Substitutions in a minibinder against holo-[acyl-carrier-protein] synthase

The target is holo-[acyl-carrier-protein] synthase from unclassified Enterobacteriaceae.

Target sequence: MKIIGIGIDIVEIKRIKKIFYKFKNRFAHKILSINEWNYYIKNNNKHNIYYLAKRFAIKESAVKALHTGFTNGIFFNQFELYSNKNGKPKLKFFNQALNIVNKMQYKNIHISLSDEKKYVCAIVIIEG

Starting binder sequence: DDDDDDEGLTEEEILNKYIRKLSLPFYVKIELEPSNDKDKLLLKIIVSNNDKEDGPIHVFIFYF

Predicted structure:
């Protein structure tokens, strides 16, 4: 087993509330992939804060694990958090993010997210 | 909090400023433990916002 990248992030839910209250759909559109955005728009969902917090934290964790940050054409909307058939959370990559992760020739990507009330903690581990 | 240096910034610039401030500082402790299976390790990643005895915010656990 070889770990070639680790990224961790912590986001306070009240900070997500503040930015969402001020910017609403503009914040969401900036953070979300096209599929995540389509889900967000179609659902009058009072859990929008938690939905956005998870996606922010995991995408920050992802770019830390990639050693890139959001630089050189890498944006939030190039990452997507989804659940597989078994309900397990997974990451999907698009465009420049996909190019970078493919260059790593990884074996597996492990992710986990907390369900804390005050915080979202996220981790991405890239196994080579 | 309410950042006084927003003068002269566009709404897009203000949004980006808020986004950059969302992530919190944190401490990480990494522990590796042998498992009952000699070929596998237990990886604990202990995340906290300080090094006080309040305990961790969250503990991630992986088996490899």
């Amino acid at each position: 087993m070889k770990i070639i990248g680790i990224g961790i992030d912590i986001v306070e839910i009240k900070r997500i509330k503040k930015i969402f209250y001020k910017f609403k759909n503009r914040f969401a559109h900036k953070i979300l992939s096209i599929n995540e955005w389509n889900y967000y728009i179609k659902n009058n969902n009072k859990h929008n804060i938690y939905y956005l917090a998870k996606r922010f934290a995991i995408k920050e964790s992802a770019v830390k694990a990639l050693h890139t940050g959001f630089t050189n054409g890498i944006f939030f909307n190039q990452f997507e958090l989804y659940s597989n058939k078994n309900g397990k959370p997974k990451l999907k990559f698009f465009n420049q993010a996909l190019n970078i992760v493919n260059k790593m020739q990884y074996k597996n990507i492990h992710i986990s997210l907390s369900d804390e009330k005050k915080y979202v903690c996220a981790i991405v581990i890239i196994e080579g | 909090d309410d950042d006084d240096d927003d003068e002269g910034l566009t709404e897009e610039e203000i949004l980006n400023k808020y986004i950059r401030k969302l992530s919190l500082p944190f401490y990480v402790k990494i522990e590796l433990e042998p498992s009952n299976d000699k070929d596998k390790l237990l990886l604990k990643i202990i995340v906290s916002n300080n090094d006080k005895e309040d305990g961790p915010i969250h503990v991630f656990i992986f088996y490899f």

All structures and effects on binding described here are computed predictions, not measurements.

1. Where Y18R/P56V is introduced, the binder's predicted affinity climbs. Tyr18, in binder helix 2, packs against target Lys18, Ile19, Lys22 and Phe23; arginine keeps only the Ile19 contact and brings a like charge near Lys22. Binder loop position 56 makes no steady contact as either residue. Binder Ile19 gains target Ile31, but the contacts do not readily explain the improvement. This variant becomes the working design.

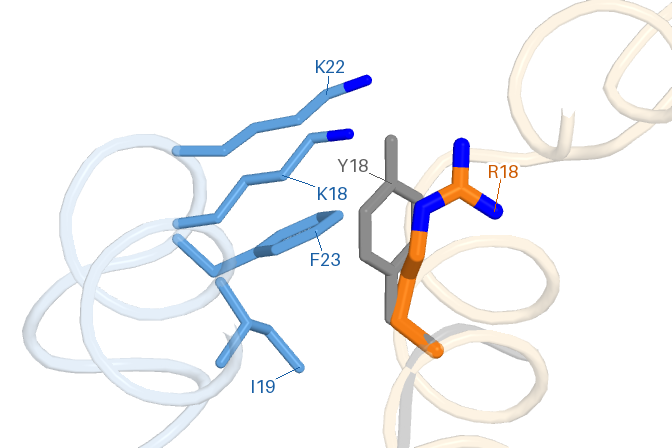
Y18R beside target Lys18, Ile19, Lys22 and Phe23, with the old side chain gray, the new one orange and target residues blue. Throughout, dashed lines are the polar contacts of just the one model drawn; the description keeps to bonds found in a majority of the models.

2. Next to the working design, the H58Q/F60H variant is predicted to bind far worse. In binder strand 3, His58 packs on target Ser114 and Cys121 and hydrogen-bonds to Glu116, while Phe60 covers target Ser112, Leu113, Cys121, Ala122 and Ile123. Neither replacement holds a steady contact. Histidine is smaller and more polar than phenylalanine, so it probably suits this largely nonpolar strand surface poorly. The pair is dropped.

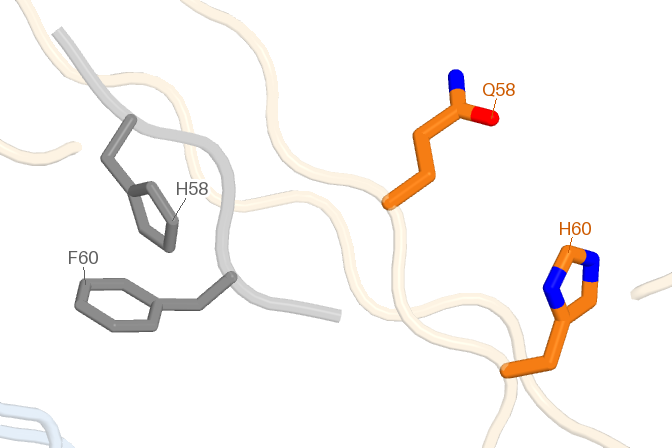
H58Q and F60H, with the old binder laid onto the new pose and no target residue close enough to draw.

3. In terms of predicted binding, L22Q/V47L is a step backward, and it is not kept. Leu22, in binder helix 2, packs among target Arg15, Ile16, Phe27 and Phe56, and glutamine loses them all. In binder strand 2, Leu47 keeps valine's contact with target Ile10 and adds Ile8 and Cys121. The neighboring binder loop loses its hydrogen bonds to target Asp9 and Ile10. A polar amide at a mostly hydrophobic site is a plausible cause.

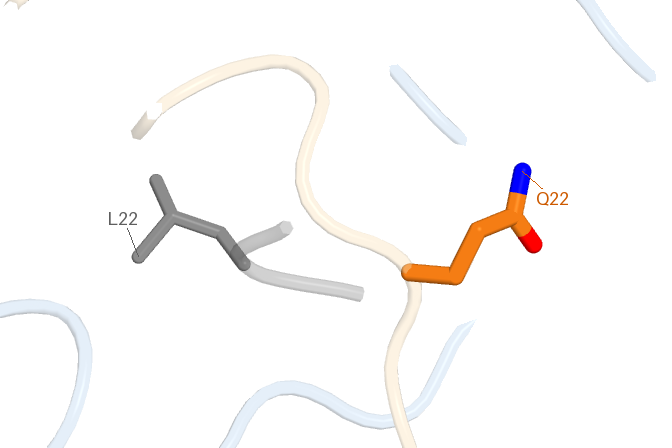
L22Q, with the old binder laid onto the new pose and no target residue near enough to show.

4. The modelled affinity conferred by S23N/L43R trails far behind that of the working design, which is retained. Binder loop residue Ser23 hydrogen-bonds to target Asp9, and Leu43, in binder strand 2, only grazes target Ile3 and Ile125. The variant cannot be placed on the target with confidence, so its new contacts and the share of each substitution are unknown.

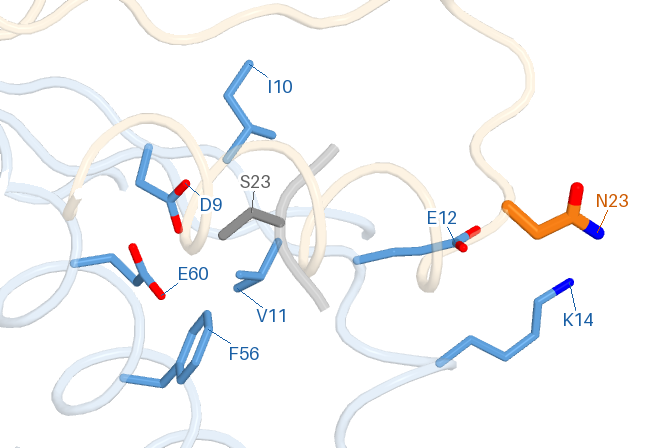
S23N laid onto the working design's pose, with target Asp9, Ile10, Val11, Glu12, Lys14, Phe56 and Glu60.

5. Put simply, N49L/F64M is predicted to make the binder stick more tightly. Binder loop residue Asn49 only brushes target Tyr119, whereas leucine packs against it. At the end of binder strand 3, Met64 keeps phenylalanine's contacts with target Met1 and His110 and also reaches Ile125 and Glu127. A nonpolar partner for the tyrosine ring and a flexible terminal side chain may both help. Both substitutions join the working design.

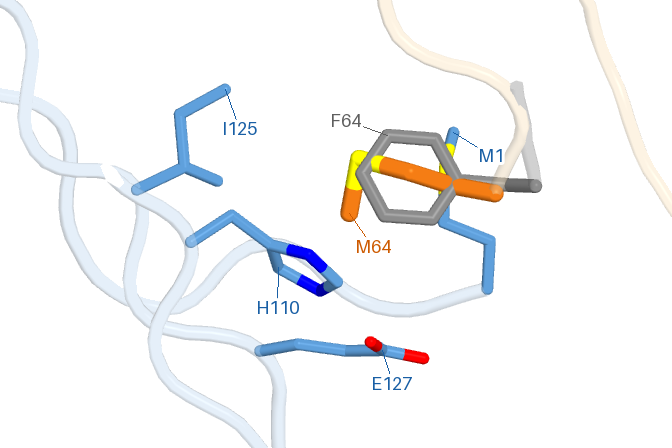
F64M with target Met1, His110, Ile125 and Glu127.

6. Here L24K/H58M is examined. Predicted binding is greatly diminished. In the binder loop, Lys24 retains leucine's backbone hydrogen bond to target Ile10 and its contact with Tyr119, but no longer packs on Ile10. Binder Met58 touches target Leu113, Ser114 and Cys121, but the hydrogen bond to Glu116 is gone. Losing both nonpolar packing and a polar anchor may account for the drop, and the variant is set aside.

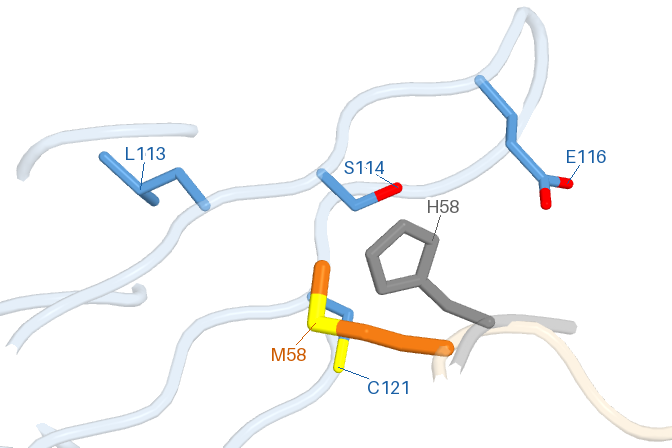
H58M with target Leu113, Ser114, Glu116 and Cys121.

7. With L49F/F62L, predicted affinity slips, and the working design stays unchanged. Binder Phe49 packs on target Tyr119 as leucine does. Phe62, in binder strand 3, spans target His110, Ile111, Ser112, Ile123 and Ile125, while leucine reaches only Ile125. Hydrophobic character alone seems insufficient here, and the shape of the phenyl ring probably matters.

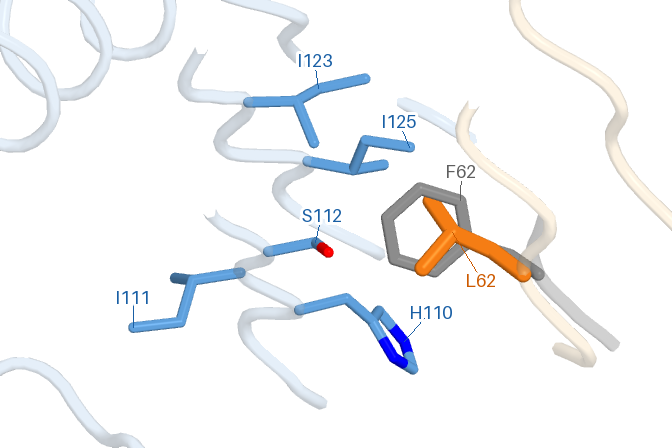
F62L with target His110, Ile111, Ser112, Ile123 and Ile125.

8. Compared with the working design, the L22E/H58M variant is expected to bind far more weakly. Binder Glu22 gives up all of leucine's packing, now including target Val11, and forms no steady salt bridge with Arg15. Binder Met58 touches target Ser114, Glu116 and Cys121 without hydrogen bonding. As with glutamine in trial 3, a polar residue at binder position 22 appears ill suited to its hydrophobic surroundings. Neither substitution is kept.

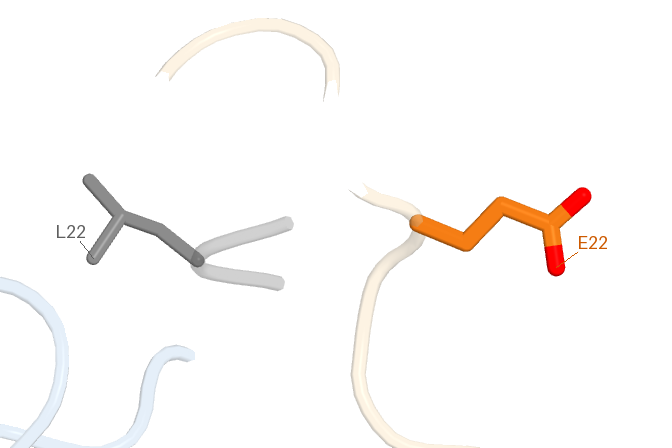
L22E, with the old binder laid onto the new pose and no target residue within drawing range.

9. For predicted binding, I14W/L22V is a large step backward and is discarded. In binder helix 2, Trp14 packs on target Phe23 just as isoleucine does. Binder Val22 keeps target Val11, Ile16 and Phe56 but loses Arg15 and Phe27. This suggests that the site needs leucine's length as well as its nonpolar character, although the bulky tryptophan may also contribute.

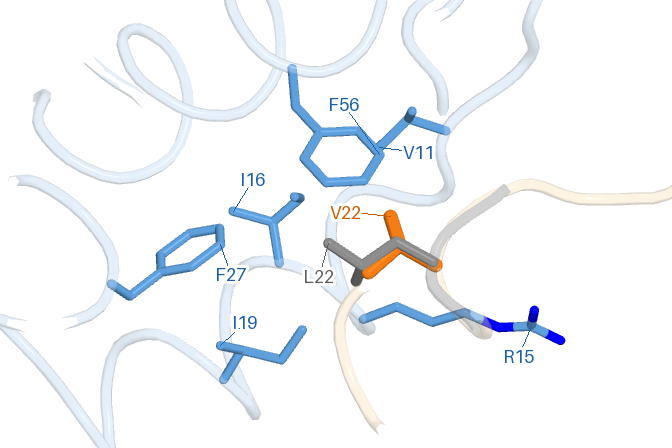
L22V with target Val11, Arg15, Ile16, Ile19, Phe27 and Phe56.

10. The computed affinity of the S23N/V47L variant falls short of the working design's. Binder Asn23 loses serine's hydrogen bond to target Asp9, while binder Leu47 again adds target Ile8 and Cys121. The pose shifts: binder helix 2 meets target Ile3 and Ile6, and binder Glu12 loses its salt bridges to target Arg26 and Lys30. Extra local packing apparently fails to offset this rearrangement, and the pair is not adopted.

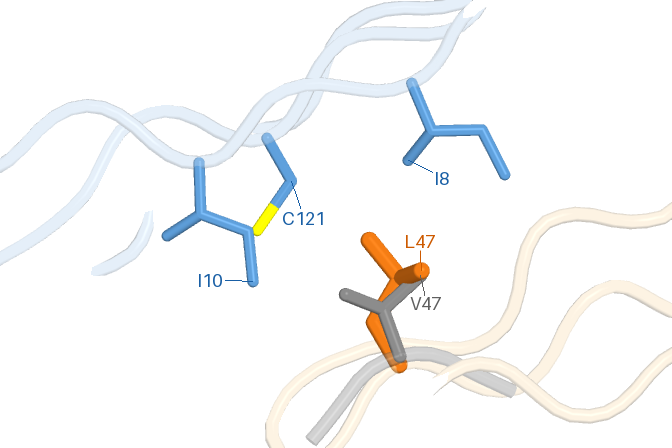
V47L with target Ile8, Ile10 and Cys121.

11. In short, D4P/Y63E is predicted to leave the binder sticking about as tightly as before. Position 4 in binder helix 1 and position 63 in binder strand 3 make no steady target contact before or after, which probably explains the tolerance. The working design is unchanged.

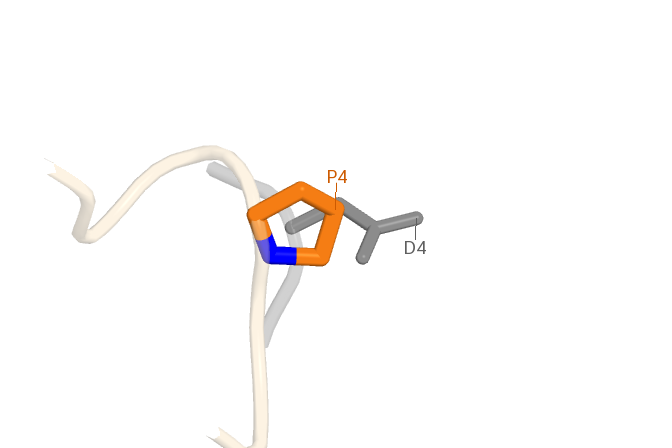
D4P, with no target residue close enough to draw.

12. This trial examines L24Y/F62K. Predicted binding is sharply reduced, and no reliable pose emerges. The substitutions remove binder Leu24 from target Ile10 and Tyr119, and binder Phe62 from the strand surface around target Ile123 and Ile125. Extra bulk in the loop or a charge facing those isoleucines could be responsible. The working design stands.

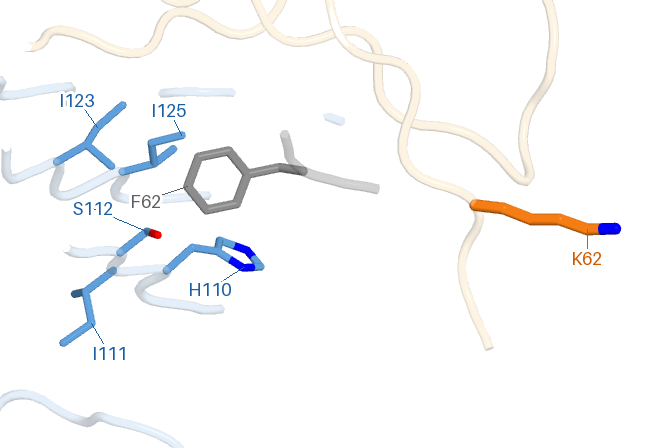
F62K laid onto the working design's pose, with target His110, Ile111, Ser112, Ile123 and Ile125.

13. Where E12R/I14V is made, modelled affinity declines. Glu12, in binder helix 2, forms salt bridges with target Arg26 and Lys30; arginine makes no steady contact and would be expected to repel both. Binder Val14 loses isoleucine's packing on target Phe23 and only grazes Ile3. The pose shifts, with binder Leu15 leaving target Phe23, Arg26 and Phe27, consistent with the helix losing an electrostatic anchor. The pair is dropped.

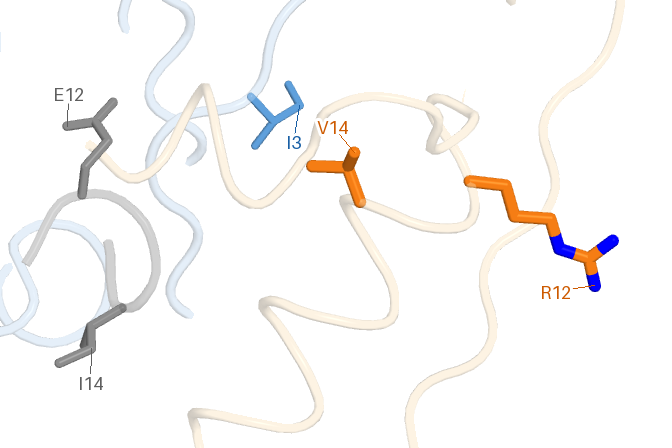
E12R and I14V near target Ile3, with the old binder laid onto the new pose.

14. Beside the working design, the S23K/H58Y variant is predicted to bind much worse and is not kept. Binder Lys23 trades the hydrogen bond to target Asp9 for a salt bridge with Glu60, and binder Leu24 loses its backbone bond to target Ile10. Binder Tyr58 packs on target Ser114, Glu116, Tyr119 and Cys121 but makes no hydrogen bond to Glu116. The new contacts seem a poor exchange for these hydrogen bonds.

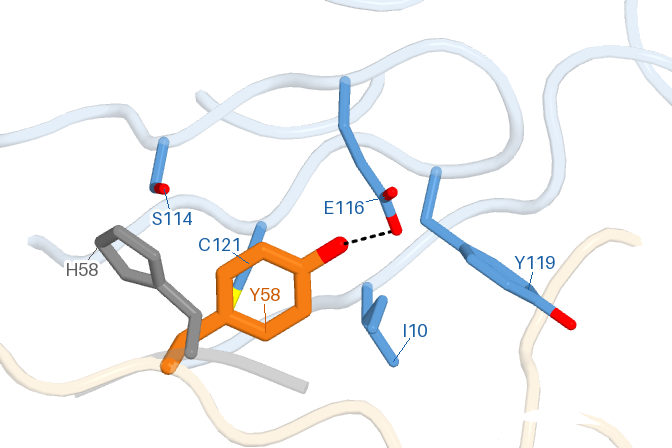
H58Y with target Ile10, Ser114, Glu116, Tyr119 and Cys121.

15. In predicted binding, L15S/M64G is a major setback, and the working design is retained. Leu15, in binder helix 2, packs against target Ile19, Phe23, Arg26, Phe27 and Lys30, while binder Met64 covers the patch around target His110 and Ile125. The variant has no dependable pose, probably because serine and glycine offer little nonpolar surface to either site.

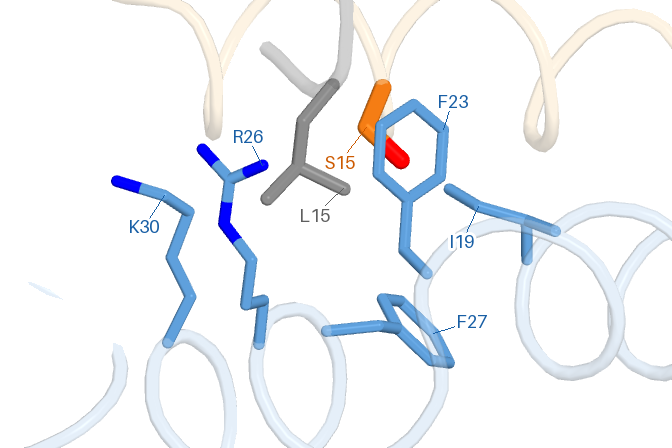
L15S laid onto the working design's pose, with target Ile19, Phe23, Arg26, Phe27 and Lys30.

16. The predicted affinity conferred by L49S/F62W lies far below that of the working design. Binder Ser49 loses leucine's packing on target Tyr119. Binder Trp62, like leucine in trial 7, retains only target Ile125, and neighboring binder Phe60 and Met64 lose target Ala122 and His110, respectively. The larger ring seems to fit the strand surface poorly. The variant is set aside.

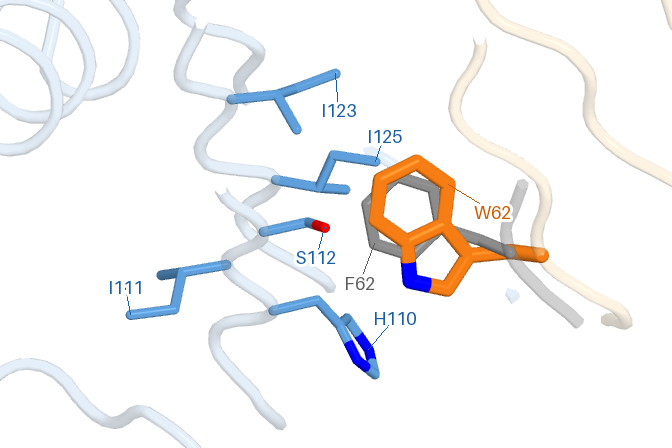
F62W with target His110, Ile111, Ser112, Ile123 and Ile125.

The best design is that of trial 5, carrying Y18R/N49L/P56V/F64M. It is predicted to bind far better than the starting binder, and its interface is modelled with confidence.

Final binder sequence: DDDDDDEGLTEEEILNKRIRKLSLPFYVKIELEPSNDKDKLLLKIIVSLNDKEDGVIHVFIFYM

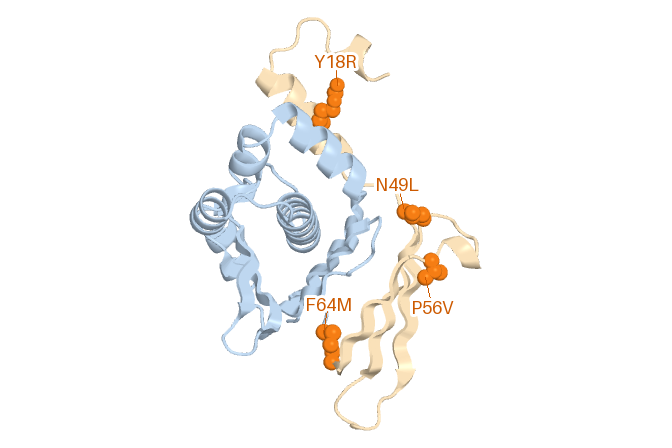
The final complex, with the target pale blue, the binder pale orange and side chains that differ from the start as orange spheres.

Because all substitutions come in pairs, preferences at single positions are inferences. Against the target's helices, the predictions favor leucine at binder positions 15 and 22, with binder Ile14 and Ile19 completing the nonpolar face. They also favor an acid at binder position 12, opposite target Arg26 and Lys30. In the following binder loop, a small hydrogen-bonding Ser23 suits target Asp9, and Leu24 pairs its backbone with target Ile10 while packing against it.

Against the target's strands, the predictions favor histidine at binder position 58, the only residue tried there that hydrogen-bonds to target Glu116, and phenylalanine at binder positions 60 and 62. Binder Leu49 against target Tyr119 and binder Met64 reaching target Ile125 are favored together. They disfavor polar or charged residues at the hydrophobic positions, a shorter side chain at binder position 22, a smaller or larger one at 62, a positive charge at 12, and added packing that comes at the expense of the anchoring hydrogen bonds.